Q: The target is the HPt domain-containing protein of the Acinetobacter calcoaceticus/baumannii complex.

Target sequence: MYKDFIINQIESSIKNMEDALSLDSKFNQQRQLNETMHYAKGLVTGLGLANVIDLNEYKMYIEDISDQHSALLEKIASNVLGKV

Starting antibody Fv, numbered sequentially along each chain: VH: QVQLQQSDAELVKPGASVKISCKASGYGINVSFMHWVKQKPEQGLEWIGYINITRGKAKYNEKFKGKATLTADKSSSTAYMQLNSLTSEDSAVYFCKMNTDGYWGQGTTLTVSS VL: DIVMTQSQKFMSTSLGNRVSVTCKASQNINRYVAWFQQKPGQSPKTLIYSASIRFSGVPDRFTGSGSGTDFTLTINNVQSEDLAEYFCQQASDFPLTFGGGTKLEIK

Folding the sequences together gives this model.
Amino acid sequence: MYKDFIINQIESSIKNMEDALSLDSKFNQQRQLNETMHYAKGLVTGLGLANVIDLNEYKMYIEDISDQHSALLEKIASNVLGKV
Amino acid sequence: QVQLQQSDAELVKPGASVKISCKASGYGINVSFMHWVKQKPEQGLEWIGYINITRGKAKYNEKFKGKATLTADKSSSTAYMQLNSLTSEDSAVYFCKMNTDGYWGQGTTLTVSS
Amino acid sequence: DIVMTQSQKFMSTSLGNRVSVTCKASQNINRYVAWFQQKPGQSPKTLIYSASIRFSGVPDRFTGSGSGTDFTLTINNVQSEDLAEYFCQQASDFPLTFGGGTKLEIK
């Protein structure tokens, strides 16, 4: 199904936000997290405007991306308490 | 081809609780959201809510808050719906469905009878 | 909540005919409508999404049309296996809501 491919692309973009945690500094982690978040939001927004996903799906994914960003930001804050 | 396999029919007494499962399988799928839908005999369909299987967060139709609790097990791609304080009004067929416009499970019939 | 109304609860037709099932939304929902088929004793199957896009494996004799508030599922060359109930659903806002259904009888 074509829809399965689209869903996999969205899920991969959201999962890639986790890559920020592999970086050495809080600054680089936050920068990478923000860059990958914006990429994921851009992808979901573009697919919504192109009518590839419907409006409720768009709303569901935007919320998921925001939740993932908040969770990862908390992890970054916890990991850099000792500072590098 | 995606398959959604739901747990077997349930016959329960008023006041009890039941937990219905929905397992997604098929060929490298990424199931993000599982929706739950109620169908009573000779009546329409009602959307209960969805669960984000990956993050465990649920959204509910206000009508079903307090009645239904949605959970998920990411490792097994299984969504669960618990229905509490059962009454005869809860007797229905319950479906899981993948995304808004995706595949449907086979349905789980719940009968609440004294 | 967005109310989806299917004014025809029952429709009867003969094999080979063309039928149209209608659905009206209580507010503008653009093209965010899906159509489902439920045969007796079975779970629903998705036919159409985004008002007019056929789901995988759906015969081209099923077509969807409309935007805004008025939507139509058209079945051309009705076959005996089309004996089913047909539902519309809005996919614009939460809670997601369904039409009351239209039962198609054949002969």

A: All structures and outcomes discussed here are computed predictions, and none is a measurement.

Q: What does VH D101L, in CDR-H3, do?

A: It scores above the starting design and becomes the incumbent. The aspartate forms a salt bridge with target K3 but also lies near the target's acidic D54 and E57. Leucine instead rests against target K3, D4 and I7, and VH T100 now reaches I7 too. Relief from repulsion, together with nonpolar contact, probably outweighs the lost bridge.

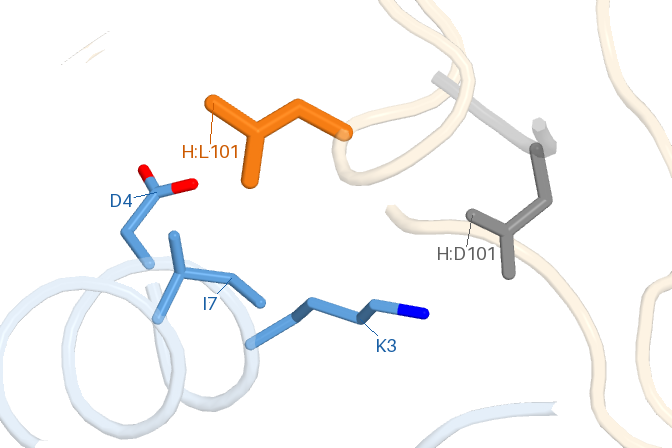
VH D101L near target K3, D4 and I7, with the old binder laid onto the new pose, the old side chain gray, the new one orange and target residues blue. In every panel, a dashed line is a polar contact in that particular model; the text follows the consensus of the predictions, so the two can differ.

Q: What about VH F33W in CDR-H1 with VL S56I in CDR-L2?

A: This variant ranks worse than the incumbent. Tryptophan keeps phenylalanine's contacts with target M60 and Y61 and extends to D64, while VH T100 gains a hydrogen bond to target E57. However, VH R55 loses target Q68, and the isoleucine gives up serine's contact with target M1. Either substitution could be responsible.

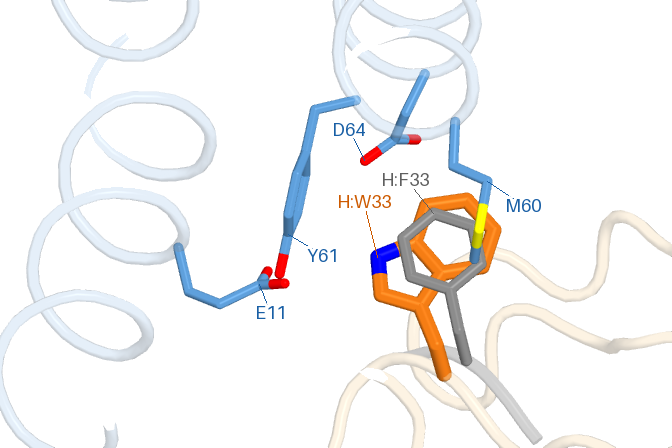
VH F33W with target E11, M60, Y61 and D64.

Q: How does VH L101F fare alongside the framework substitution VL Y49F?

A: It scores far below the incumbent. Both original residues touch target K3, and the leucine also meets D4 and I7. The variant cannot be placed reliably on the target, so its contacts offer no explanation. A bulkier ring at VH 101 or the missing hydroxyl at VL 49 might be at fault.

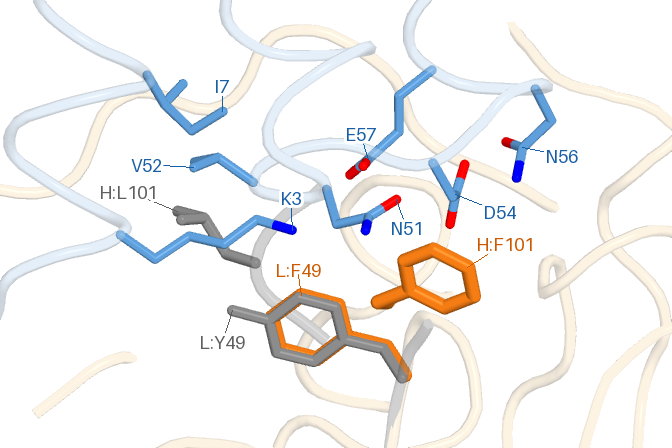
VH L101F and VL Y49F, laid onto the earlier design's pose, with target K3, I7, N51, V52, D54, N56 and E57.

Q: And VH F33E alone?

A: It is predicted to be deleterious. Glutamate still touches target M60 but loses Y61 and brings a negative charge near target E11 and D64. VH H35 and VL F94 also lose M60. An acid seems poorly suited to a hydrophobic patch bordered by other acids.

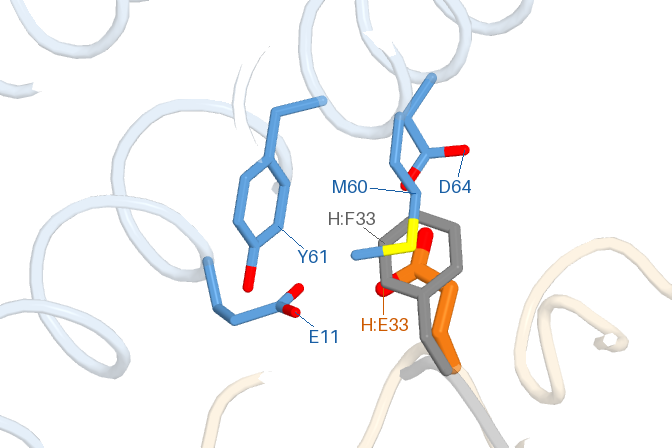
VH F33E with target E11, M60, Y61 and D64.

Q: What happens with VH T100Y and, in CDR-L3, VL D93E?

A: The pair is predicted to destabilize the complex. Tyrosine lies against target E57, giving up threonine's contact with I7 and its backbone hydrogen bond to K3. The longer acid at VL 93 loses the salt bridge to target K59. It gains a backbone hydrogen bond to target N56, but VL A91 loses one. The cost could arise in either loop.

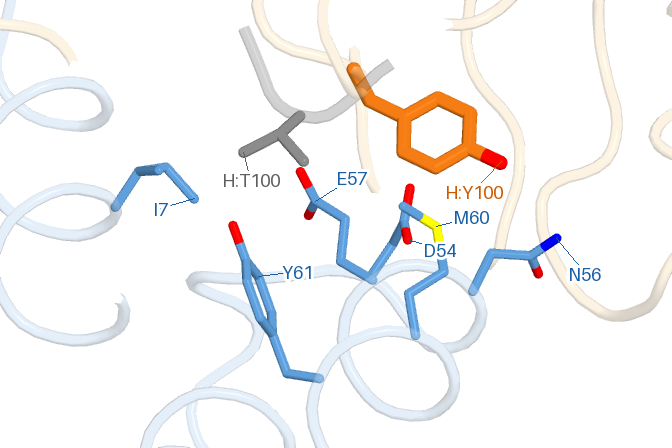
VH T100Y with target I7, D54, N56, E57, M60 and Y61.

Q: What of VH G28N and N30T, both in CDR-H1?

A: They are predicted to be neutral, and the incumbent stays. The new asparagine grazes target N8, where glycine has no lasting contact, while threonine only brushes target E11, which VH N30 meets more fully. These look like small exchanges at the interface's edge.

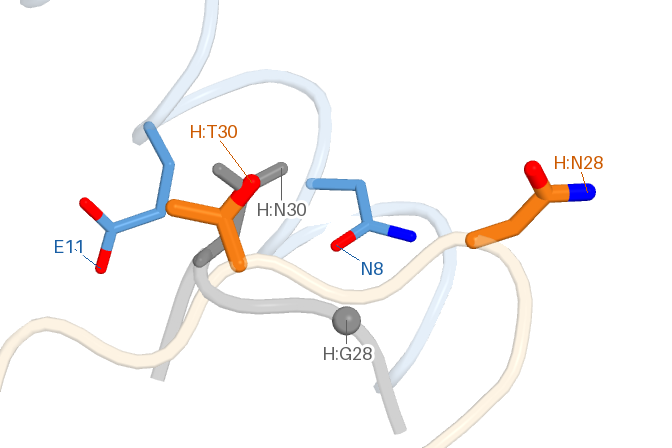
VH G28N and N30T with target N8 and E11.

Q: How does VH I29L, in CDR-H1, do with VL A91G, in CDR-L3?

A: The variant ranks better, and both substitutions are carried forward. Leucine reaches target N8, whereas isoleucine has no consistent partner. Glycine sheds alanine's contact with target D54 but keeps the backbone hydrogen bonds to N56. Elsewhere, VH T100 bonds to target E57 and VL F55 meets target K3. Removing the methyl may let CDR-L3 settle more comfortably, though the leucine could equally explain the gain.

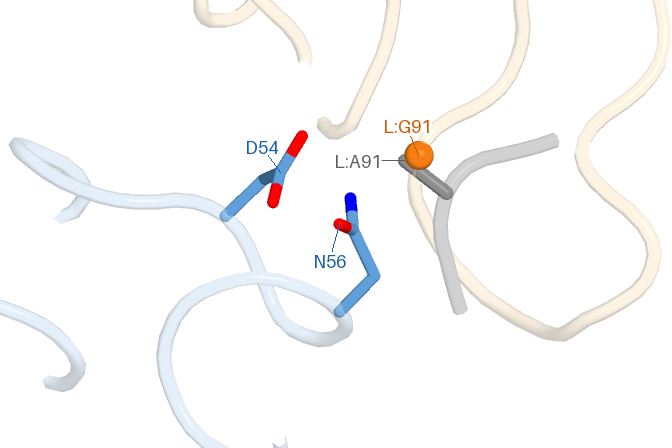
VL A91G with target D54 and N56.

Q: What about VH Y27H in CDR-H1 and VH N52D in CDR-H2?

A: Together they are predicted to be strongly harmful. Histidine loses tyrosine's faint contact with target D4. Aspartate replaces a hydrogen bond to target D64 with a like charge beside it, which is the likelier culprit, although it is not tested alone. Gains elsewhere, including backbone bonds from VL G91 and D93 to target L55 and N56, do not compensate.

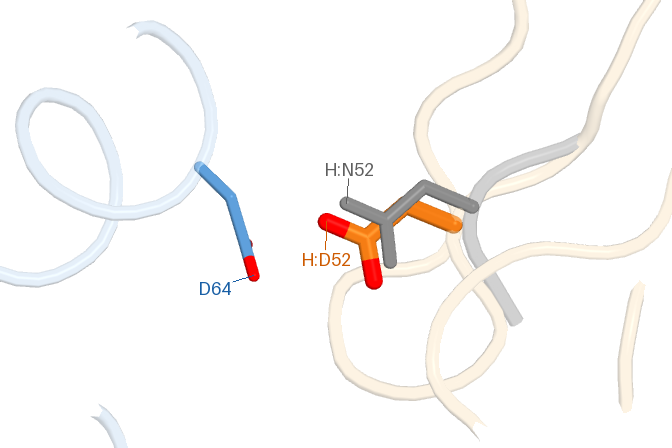
VH N52D with target D64.

Q: And VH T100D with VH L101G?

A: This variant scores level with the incumbent and is not adopted. Aspartate touches target I7 in place of threonine's hydrogen bond to E57, and glycine loses leucine's contact with K3. Meanwhile VH N30 gains target E11 and S12, and VL G91 bonds to the backbone of target L55. These gains may offset the losses; in this pairing, leucine at VH 101 is dispensable.

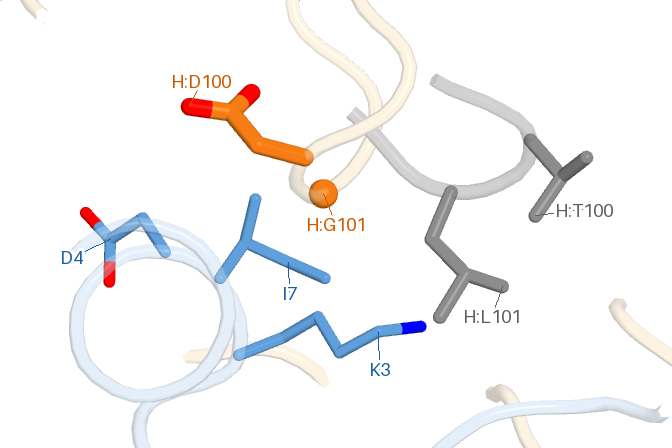
VH T100D and L101G with target K3, D4 and I7, the old binder laid onto the new pose.

Q: What comes of VH K57D in CDR-H2 with VL Y32H in CDR-L1?

A: The combination is predicted to be harmless but no better, so the incumbent stands. Histidine preserves tyrosine's contacts with target D54 and L55. The charge reversal breaks salt bridges to target E63 and D67 and leaves an acid near D67. Contacts with target M60 and Q68 also thin out, while VH N30 gains a hydrogen bond to target S12. The contacts do not explain why this costs so little.

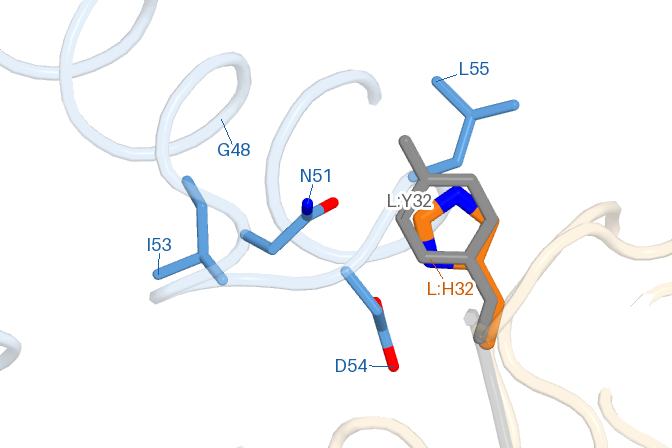
VL Y32H with target G48, N51, I53, D54 and L55.

Q: What do VL Y32R and VL G91R do together?

A: They rank far worse. Arginine at VL 91 forms a salt bridge with target D54 and still bonds to N56, but arginine at VL 32 keeps only L55, losing D54. VH T100 also loses its hydrogen bond to target E57. Long cationic side chains so close together may crowd or repel each other, despite the acid nearby.

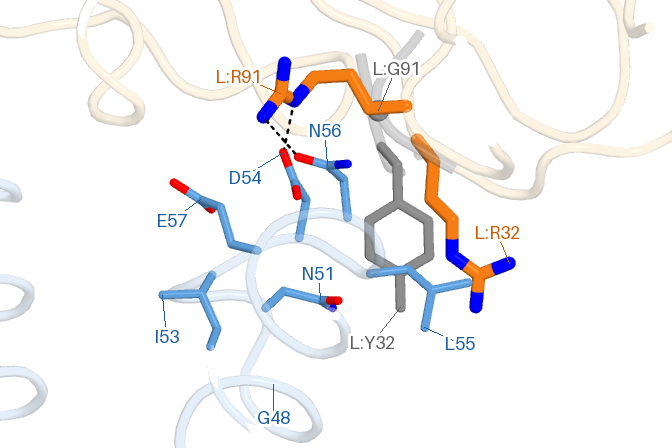
VL G91R and Y32R with target G48, N51, I53, D54, L55, N56 and E57.

Q: How about VH S32R in CDR-H1 with VL F55Y in CDR-L2?

A: This pair is predicted to be beneficial and gives a new incumbent. Serine hydrogen-bonds to target E11; arginine lies along E11 and I14 and forms a salt bridge with D64. Tyrosine keeps the ring's contact with target K3 and adds a hydrogen bond to D4. Backbone bonds from CDR-L3 also rearrange around target L55 and N56. Each substitution offers a donor to a target acid, so either or both may help.

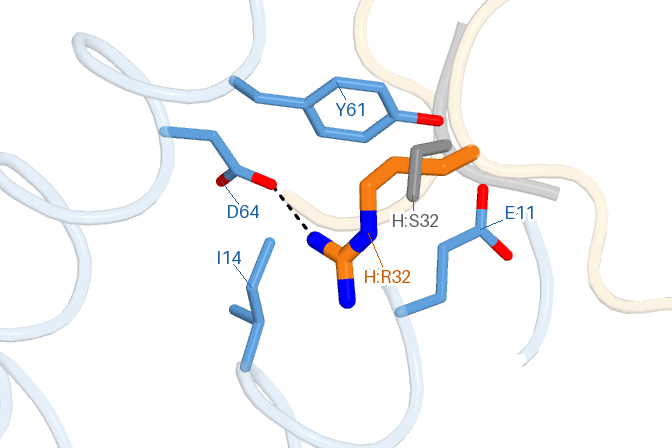
VH S32R with target E11, I14, Y61 and D64.

Q: What happens when VL Y49F accompanies VL G91H?

A: The variant is predicted to destabilize the complex greatly. Histidine touches target D54 but forfeits glycine's backbone bonds to L55 and N56, and phenylalanine only skims K3 and N51. Hydrogen bonds from VL S50 to target N51, and from VL Y55 and VH Y103 to target D4, vanish, although VH R32 gains a salt bridge to target E11. Both Y49F and a large residue at VL 91 have appeared in other sharply worse variants, so each is suspect.

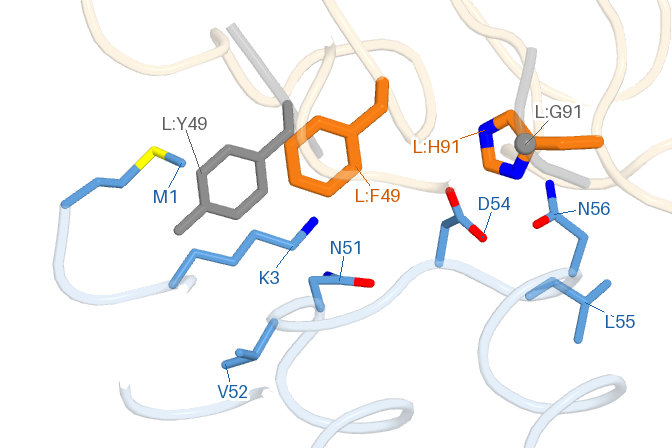
VL G91H and Y49F with target M1, K3, N51, V52, D54, L55 and N56.

Q: What about VL S92L, in CDR-L3?

A: It ranks about the same and is not kept. Leucine gains nonpolar contact with target L55, while the backbone hydrogen bond to K59 goes and neighboring backbone bonds shift. The trade appears even.

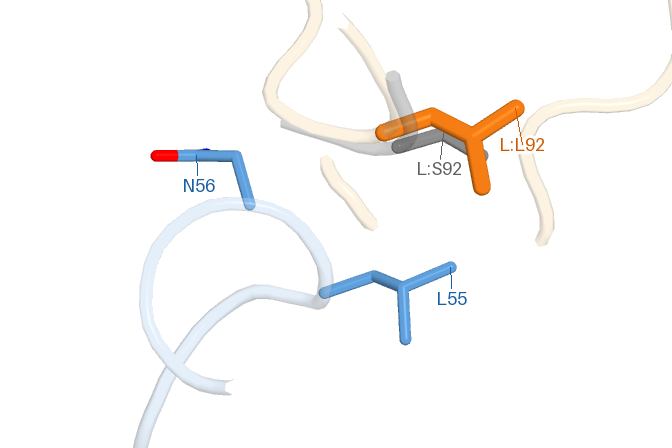
VL S92L with target L55 and N56.

Q: And VL S50G, in CDR-L2?

A: The prediction is neutral, leaving the incumbent in place. Serine touches target N51 and hydrogen-bonds to its backbone. Glycine bonds to N51 through its own backbone, which may make the side chain unnecessary.

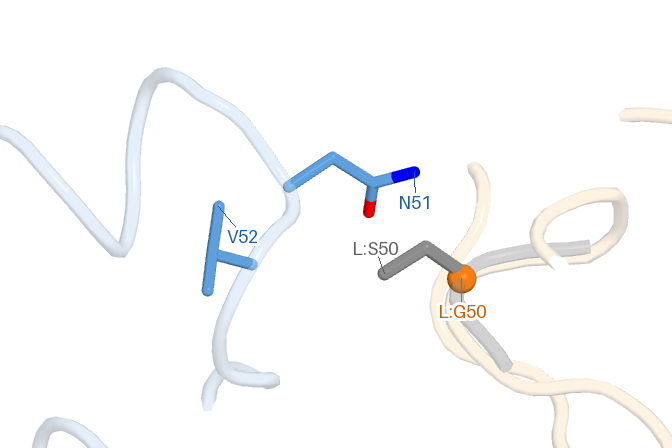
VL S50G with target N51 and V52.

Q: How do VH N99Y and T100S fare in CDR-H3?

A: They are predicted to be helpful, and both enter the incumbent. Asparagine only grazes target E57 and Y61, whereas tyrosine nestles against D54, N56, E57 and M60, hydrogen-bonding to D54 and N56. Serine turns threonine's faint contact with target E57 into a hydrogen bond, touches I7 and bonds through its backbone to K3. VH L101 regains target K3 and VL Y32 bonds to target N51, though VL Y55 loses its bond to target D4. The ring plausibly fills underused space, with a small neighbor leaving it room.

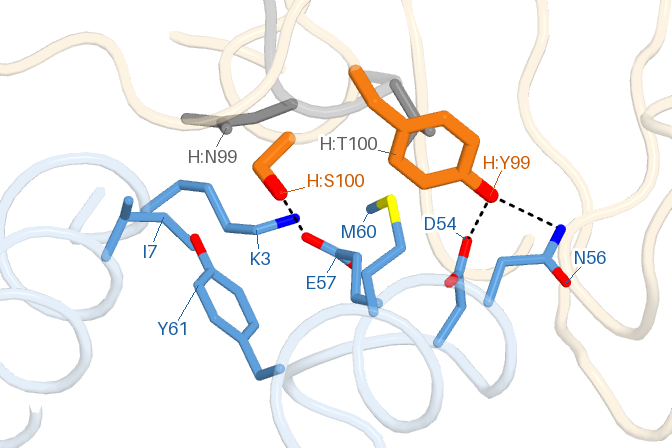
VH N99Y and T100S with target K3, I7, D54, N56, E57, M60 and Y61.

Q: What about VH Y99N with VH S100W?

A: This variant scores far below the incumbent. The restored asparagine keeps none of tyrosine's contacts. Tryptophan covers target I7, E57 and M60 but lacks serine's hydrogen bonds to K3 and E57. VL S92 loses its bond to target K59, while VL Y55 recovers its bond to target D4. A ring at VH 100 apparently cannot stand in for tyrosine at VH 99.

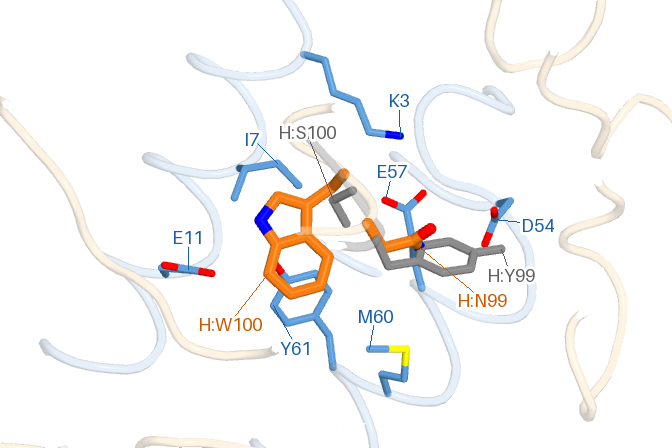
VH Y99N and S100W with target K3, I7, E11, D54, E57, M60 and Y61.

Q: Which design ranks best overall?

A: The one carrying VH I29L, S32R, N99Y, T100S and D101L with VL F55Y and A91G. It ranks far better than the start, and its interface is predicted with confidence.

Final sequences: VH: QVQLQQSDAELVKPGASVKISCKASGYGLNVRFMHWVKQKPEQGLEWIGYINITRGKAKYNEKFKGKATLTADKSSSTAYMQLNSLTSEDSAVYFCKMYSLGYWGQGTTLTVSS VL: DIVMTQSQKFMSTSLGNRVSVTCKASQNINRYVAWFQQKPGQSPKTLIYSASIRYSGVPDRFTGSGSGTDFTLTINNVQSEDLAEYFCQQGSDFPLTFGGGTKLEIK

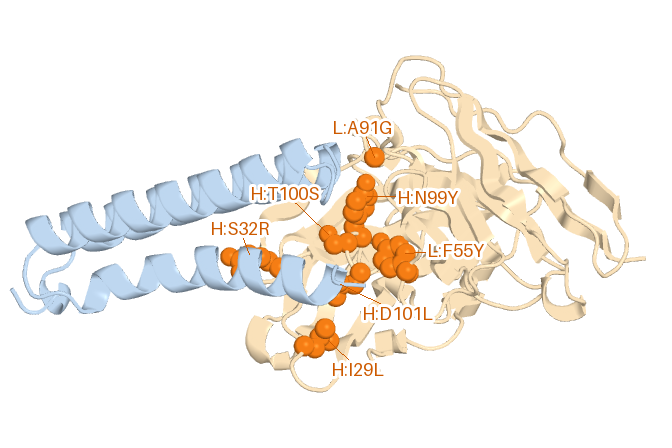
The whole final complex, with the target pale blue, the binder pale orange and side chains that differ from the start as orange spheres.

Q: What does this target want from a binder?

A: The predictions favor aromatic contact around target M60 and Y61, with hydrogen-bond donors and positive charges facing the surrounding acids. VH F33, VH Y50 and VL F94 cover M60, while VH Y99 links that patch to target D54 and N56. VH R32, N52 and R55 converge on target D64. VH K57 pairs with target E63 and D67, though it seems replaceable.

Near target K3 and I7, they favor a small polar residue at VH 100, leucine over aspartate at VH 101, and keeping VL Y49. Along target L55 to K59, they favor glycine at VL 91, with its backbone bonds, and aspartate at VL 93 opposite K59. VL 50 and 92 tolerate the changes tried.

They disfavor an acid at VH 33 and, on evidence from paired substitutions only, an acid at VH 52, large rings at VH 100 and bulky side chains at VL 91. Even on this acidic surface, a new salt bridge does not guarantee a better predicted design.